Reading a Minibinder's Interface with a Fungal BRCT Protein

The surface covered here is made largely of loops, with hydrophobic, polar and charged side chains close together. It belongs to a BRCT domain-containing protein from the fungus Gloeophyllum trabeum, and an 85-residue minibinder sets three helices and their neighboring loops against it. Every structure and outcome below is a computed prediction, with no affinity measurement behind it.

Target sequence: MTRQIRLVVYHSCLFAAHWSFFVPSIRDANVGSRLHVTGDVRSGFQHAISRNYDLRQTARSHTTYLLADIDDQYVEDYPSVEDIPEAPVEPVCKLEEVVFSIPAPGPSLRRSSSGANVARVQQLNCQDWIKECVDVLVSQGIFPNSAVDALKNAPRN

Starting binder: QSLREVLESLGFSEETKYILEEAYIKAMKKGDTSSFVKELAEVLKKEGAIELGKEKNVRVELLGNIIVIIIYSKRGVDVRKANIN

Each variant carries one substitution in the binder and is compared with the baseline, the best design up to that point.

1. Q: The binder's F12, in the loop after helix 1, rests against the target's F15. What does F12D do? A: It is predicted to destabilize the complex, and the variant cannot be placed reliably on the target. A small, charged aspartate is probably a poor substitute for an aromatic ring beside another phenylalanine. The starting design remains the baseline.

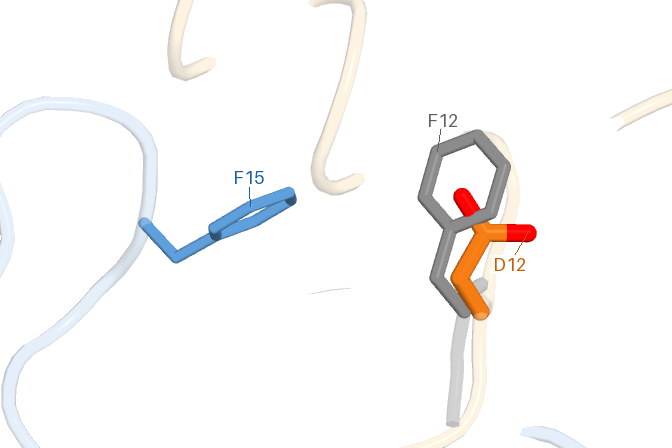
F12D beside target F15, with the old side chain in gray, the new one in orange and target residues in blue. Throughout, dashed lines are the polar contacts of just the one model drawn; a bond that most other predictions lack is treated as absent in the text.

2. Q: E47, in binder helix 3, has no consistent contact with the target. What follows from E47R? A: Predicted affinity increases, and this variant becomes the baseline. The binder settles into a different position, with R47 lying against the target's R42 and binder E51 forming a salt bridge to that same arginine. Like charges repel, but arginines can stack, and the nearby glutamate may offset the cost.

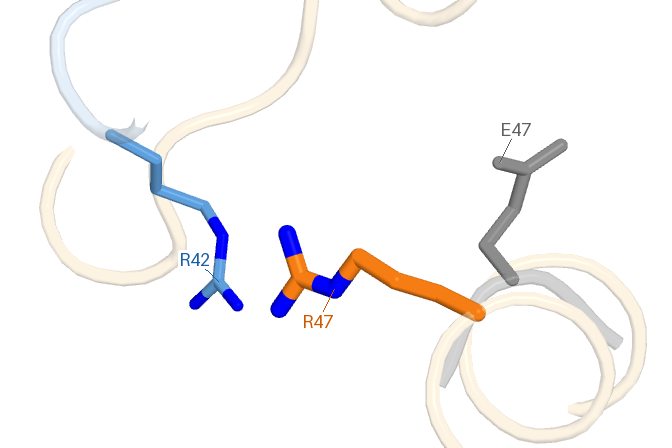
E47R with target R42.

3. Q: How does F12I fare, putting a branched hydrocarbon where the binder's ring meets target F15? A: It is predicted to impair binding severely and is discarded. No dependable bound arrangement emerges. Since isoleucine is hydrophobic, that property alone seems insufficient here, and the size or flat face of phenylalanine probably matters.

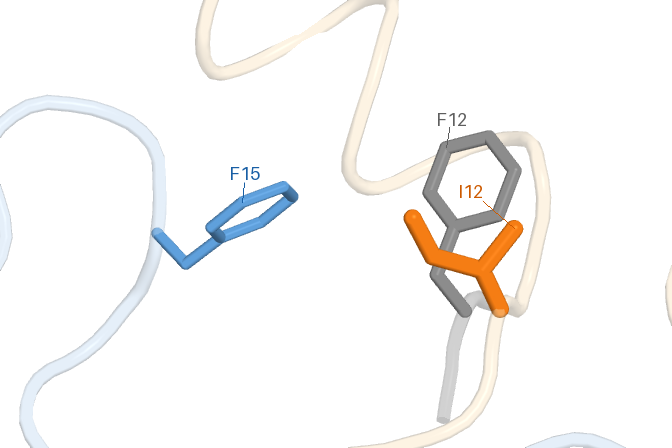
F12I with target F15.

4. Q: Binder E51, in helix 3, pairs its charge with target R42. What is the effect of E51S? A: The substitution is predicted to be deleterious, so E51 stays. The binder moves, leaving S51 only grazing target L109 and S112. Binder I50 now meets target D40, but R47 leaves R42. This suggests that the glutamate helps hold the two arginines together.

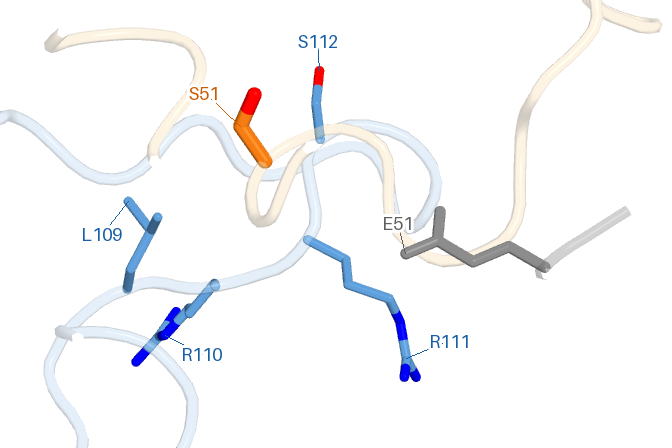
E51S with target L109, R110, R111 and S112, the old binder superimposed on the new pose.

5. Q: In helix 1, binder E8 lies against target F15 and hydrogen-bonds to the backbone of target A16. What happens with E8R? A: Predicted affinity decreases sharply, and the variant is dropped. Its placement on the target is too uncertain to give contacts. Arginine's extra length or positive charge may be hard to accommodate here, particularly with binder R4 one helical turn away.

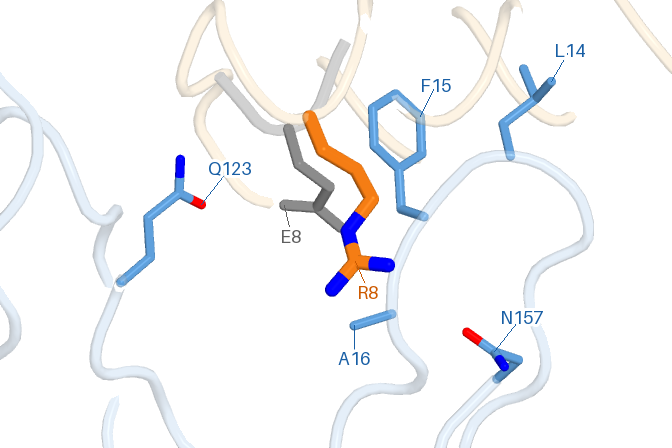
E8R with target L14, F15, A16, Q123 and N157.

6. Q: Binder L10, in helix 1, only brushes target R42 and L109. Where does L10I lead? A: It is predicted to impair binding and is not kept. I10 makes no lasting target contact, and binder R47 loses touch with R42. Isoleucine branches closer to the backbone and suits helices less well than leucine, so the effect may travel through the binder's own packing.

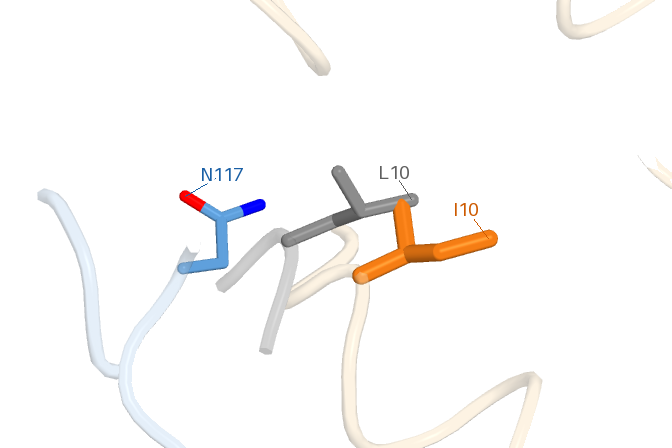
L10I with target N117.

7. Q: Binder L7, also in helix 1, touches both L14 and F15 of the target. What comes of L7Y? A: The variant is predicted to destabilize the complex greatly, with no trustworthy binding position, and the baseline stands. Leucine appears to fit closely against this hydrophobic pair, leaving little room for a larger ring with a polar tip.

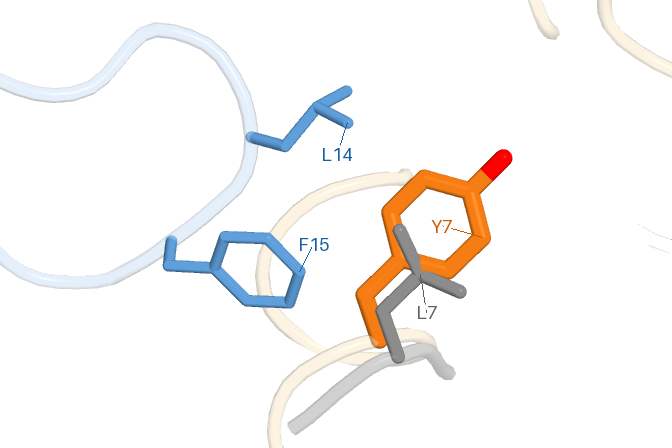
L7Y with target L14 and F15.

8. Q: Binder E14, in helix 2, makes faint contact with target H18, G39 and R60. What does E14W bring? A: It is predicted to improve binding by a large margin, and it joins E47R in the baseline. The tryptophan lies against target Y10, H18, H36, T38 and R60, reaching the strands beside the loops. Its broad ring system probably covers a patch of aromatic and arginine side chains that glutamate left mostly unused.

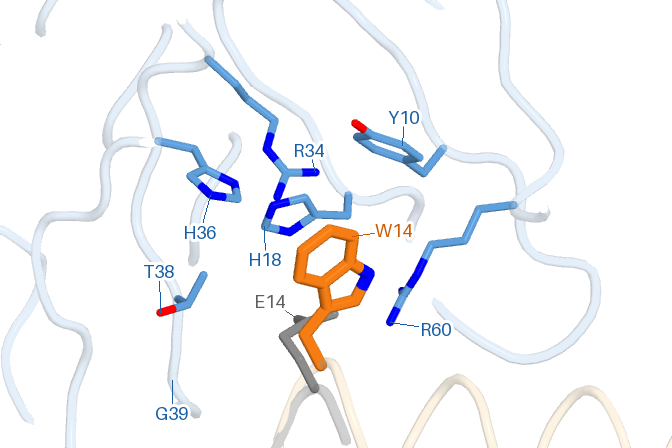
E14W with target Y10, H18, R34, H36, T38, G39 and R60.

9. Q: One turn along helix 2, binder Y18 leans on target R60. How does Y18R compare? A: The change is predicted to be neutral, and Y18 is retained. R18 brings its positive charge close to R60, while binder W14 loses contact with target T38. The contacts do not explain why this costs so little, though arginine's flat, polar end may partly stand in for the tyrosine ring.

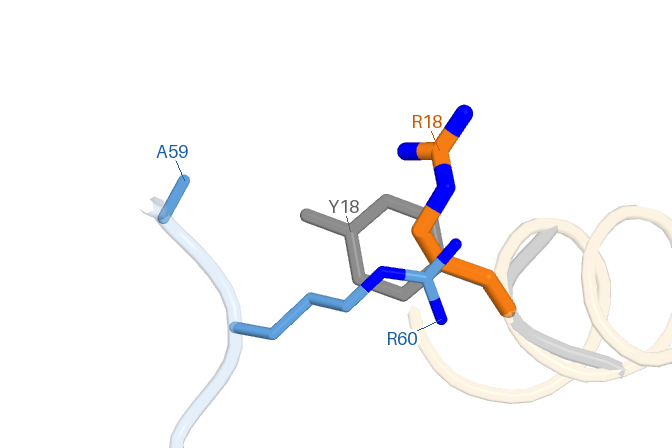
Y18R with target A59 and R60.

10. Q: Binder Y24, farther along helix 2, covers target C13 and L14. What is the result of Y24E? A: It is predicted to be strongly deleterious and is set aside. The model finds no convincing way to seat the variant. Glutamate would remove a broad packing surface and put a charge beside nonpolar side chains, and either could account for the result.

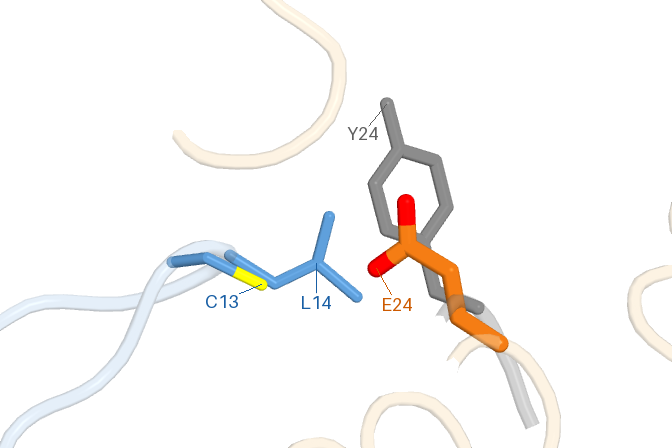
Y24E with target C13 and L14, the variant superimposed on the earlier design's pose.

11. Q: Binder E21, in helix 2, touches target S12 and C13, hydrogen-bonding to S12 and to the C13 backbone. What does shortening it with E21D do? A: This is predicted to stabilize the complex, and the baseline becomes E14W/E21D/E47R. D21 keeps those interactions and adds a hydrogen bond to the backbone of target L14, although binder Y24 loses contact with C13. The shorter side chain probably positions its carboxylate better for the loop's backbone NH groups, with less flexibility to give up.

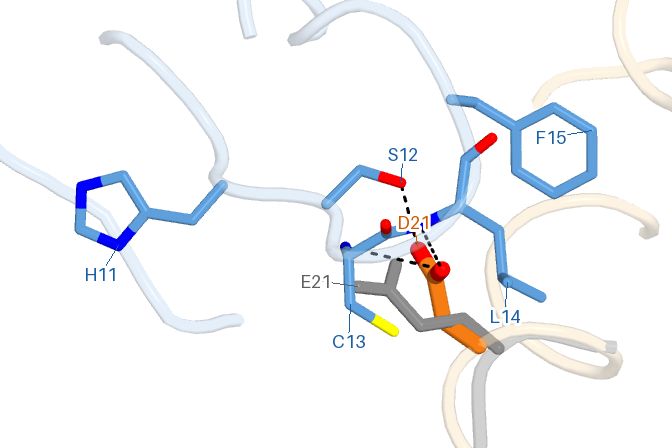
E21D with target H11, S12, C13, L14 and F15.

12. Q: Binder E8 still meets target F15 and the A16 backbone. How does E8A turn out? A: Predicted affinity is essentially unchanged, and E8 stays. The glutamate's contacts disappear, and the backbone at A8 hydrogen-bonds to target Q123. Those original contacts therefore seem dispensable or replaceable, which suggests that the trouble with E8R lies in what arginine adds.

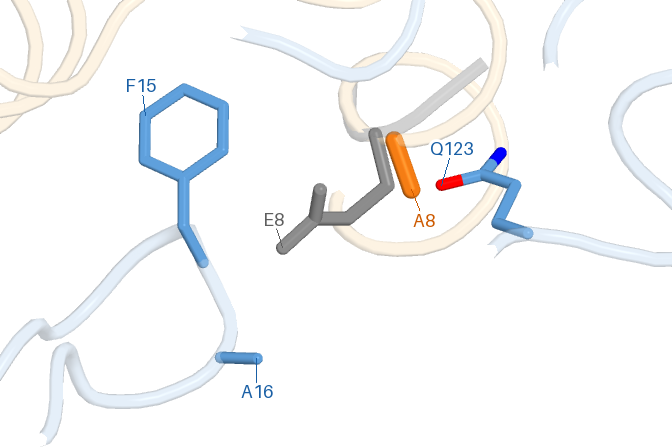
E8A with target F15, A16 and Q123.

13. Q: What happens when L7K places a lysine where the binder's leucine meets target L14 and F15? A: A steep decrease in affinity is predicted, and the variant is dropped. K7 still touches both residues and even hydrogen-bonds to the L14 backbone, but binder L3 loses contact with L14. The new bond probably cannot repay the cost of a charge in this hydrophobic cluster. Together with L7Y, this points to a need for a compact, nonpolar side chain.

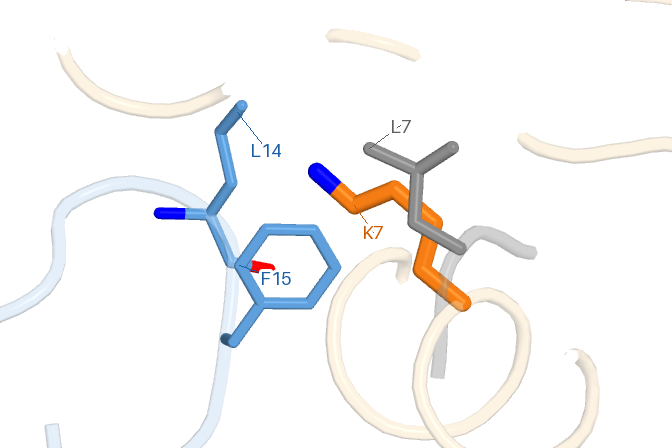
L7K with target L14 and F15.

14. Q: Binder E15, in helix 2, just skims target R60. What is the outcome of E15D? A: It is predicted to leave binding about the same and is not carried forward. D15 does form a salt bridge with R60. Such a pair may yield little if water already solvates both charges well, and aspartate's weaker preference for helices could cancel any gain.

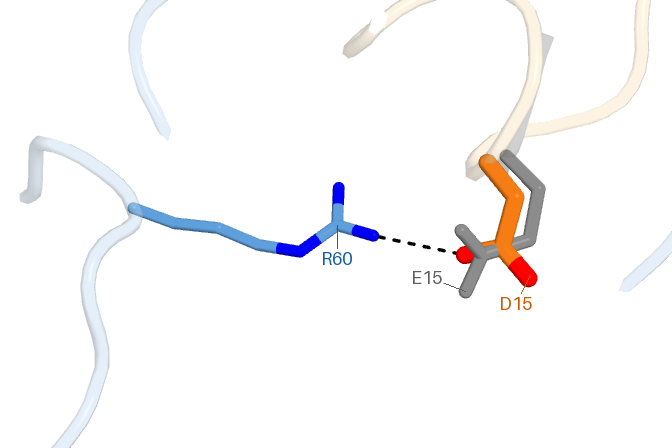
E15D with target R60.

15. Q: Binder F12 still rests against target F15, now in a baseline with three substitutions. What does F12D do in this setting? A: It is predicted to be highly deleterious, so F12 stays. D12 loses F15 and makes only a glancing contact with target D40, another acid. As with the earlier variants at this position, the missing ring is the likely cause, and gains elsewhere do not make up for it.

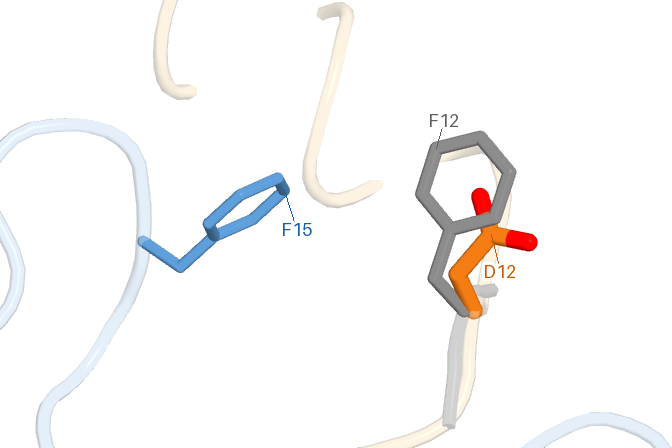
F12D with target F15.

16. Q: How does Y18L affect the design, exchanging the binder's tyrosine beside target R60 for leucine? A: It is predicted to impair binding greatly and is rejected. L18 still touches R60, so the contacts alone do not explain the loss. Tyrosine and the tolerated arginine both offer long reach, a flat group and hydrogen-bonding ability, and leucine may fall short for lack of these.

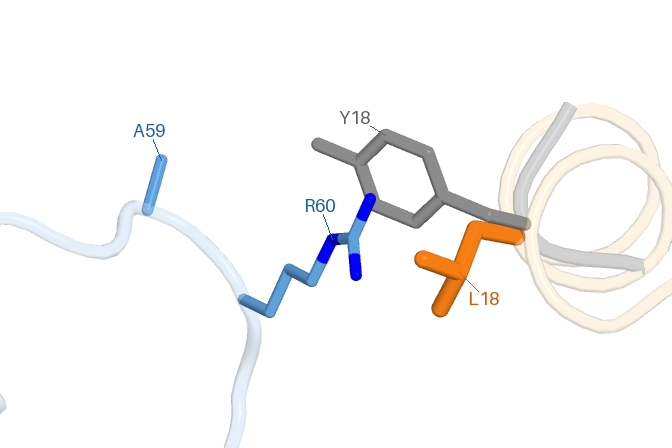
Y18L with target A59 and R60.

17. Q: Binder R47 lies alongside target R42, close to its like charge. What follows from R47I? A: The complex is predicted to be strongly destabilized, and R47 is kept. The variant has no well-defined position on the target. Arginine outperforms both glutamate and isoleucine here, so its reach and capacity to stack probably outweigh the repulsion.

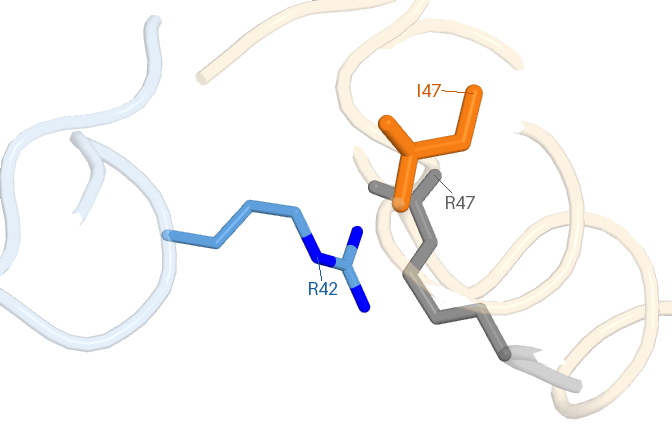
R47I with target R42, the variant superimposed on the earlier design's pose.

18. Q: Near the start of helix 1, binder L3 presses against target L14. What does L3Q do? A: Predicted affinity decreases substantially, and the baseline holds. Q3 scarcely reaches L14. Binder Y24 regains contact with target C13, but binder R4 loses its hydrogen bond to the C13 backbone. A polar amide probably loosens the hydrophobic enclosure around L14 and unsettles its neighbors.

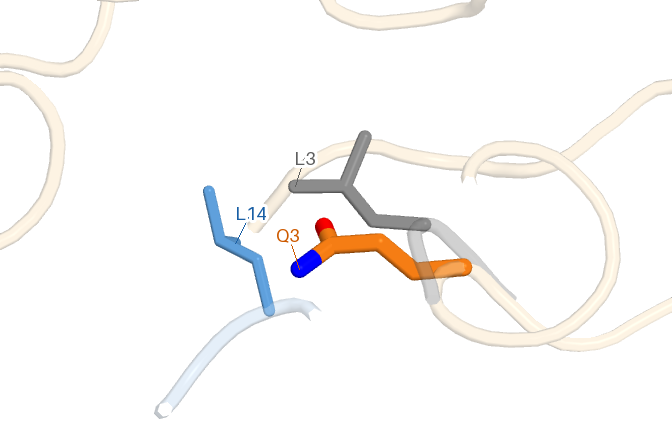
L3Q with target L14.

The best design overall is E14W/E21D/E47R. It is predicted to bind far better than the starting binder, and its interface is modelled with confidence.

Final binder: QSLREVLESLGFSWETKYILDEAYIKAMKKGDTSSFVKELAEVLKKRGAIELGKEKNVRVELLGNIIVIIIYSKRGVDVRKANIN

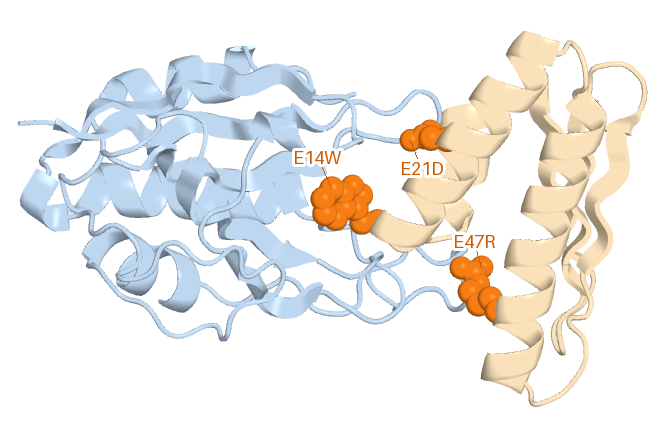
The whole final complex, with the target in pale blue, the binder in pale orange and the side chains that differ from the start as orange spheres.

What does this target want from a binder? The predictions favor a close hydrophobic enclosure around its L14 and F15, with leucines at binder positions 3 and 7 and aromatic rings at 12 and 24. They also favor a short acid at binder position 21, hydrogen-bonding to target S12 and the backbone of C13 and L14. Binder R4, L20, I25 and F36 contact this loop as well, though no variant tests them.

Beside the loop, the largest predicted gain comes from tryptophan at binder position 14, which in the final model meets target Y10, H18, R34, H36 and R60. Tyrosine or arginine at binder position 18 suits target R60, while target R42 is best served by binder R47 together with an acid at 51. Binder positions 8 and 15 are more forgiving, accepting alanine and aspartate respectively.

The predictions argue against polar or charged replacements in the hydrophobic enclosure, a bulky ring at binder position 7, arginine at 8, isoleucine at 10, and branched aliphatic side chains at 12, 18 or 47. An added hydrogen bond or salt bridge is not enough by itself: it appears to help when the surrounding packing largely survives and the geometry fits.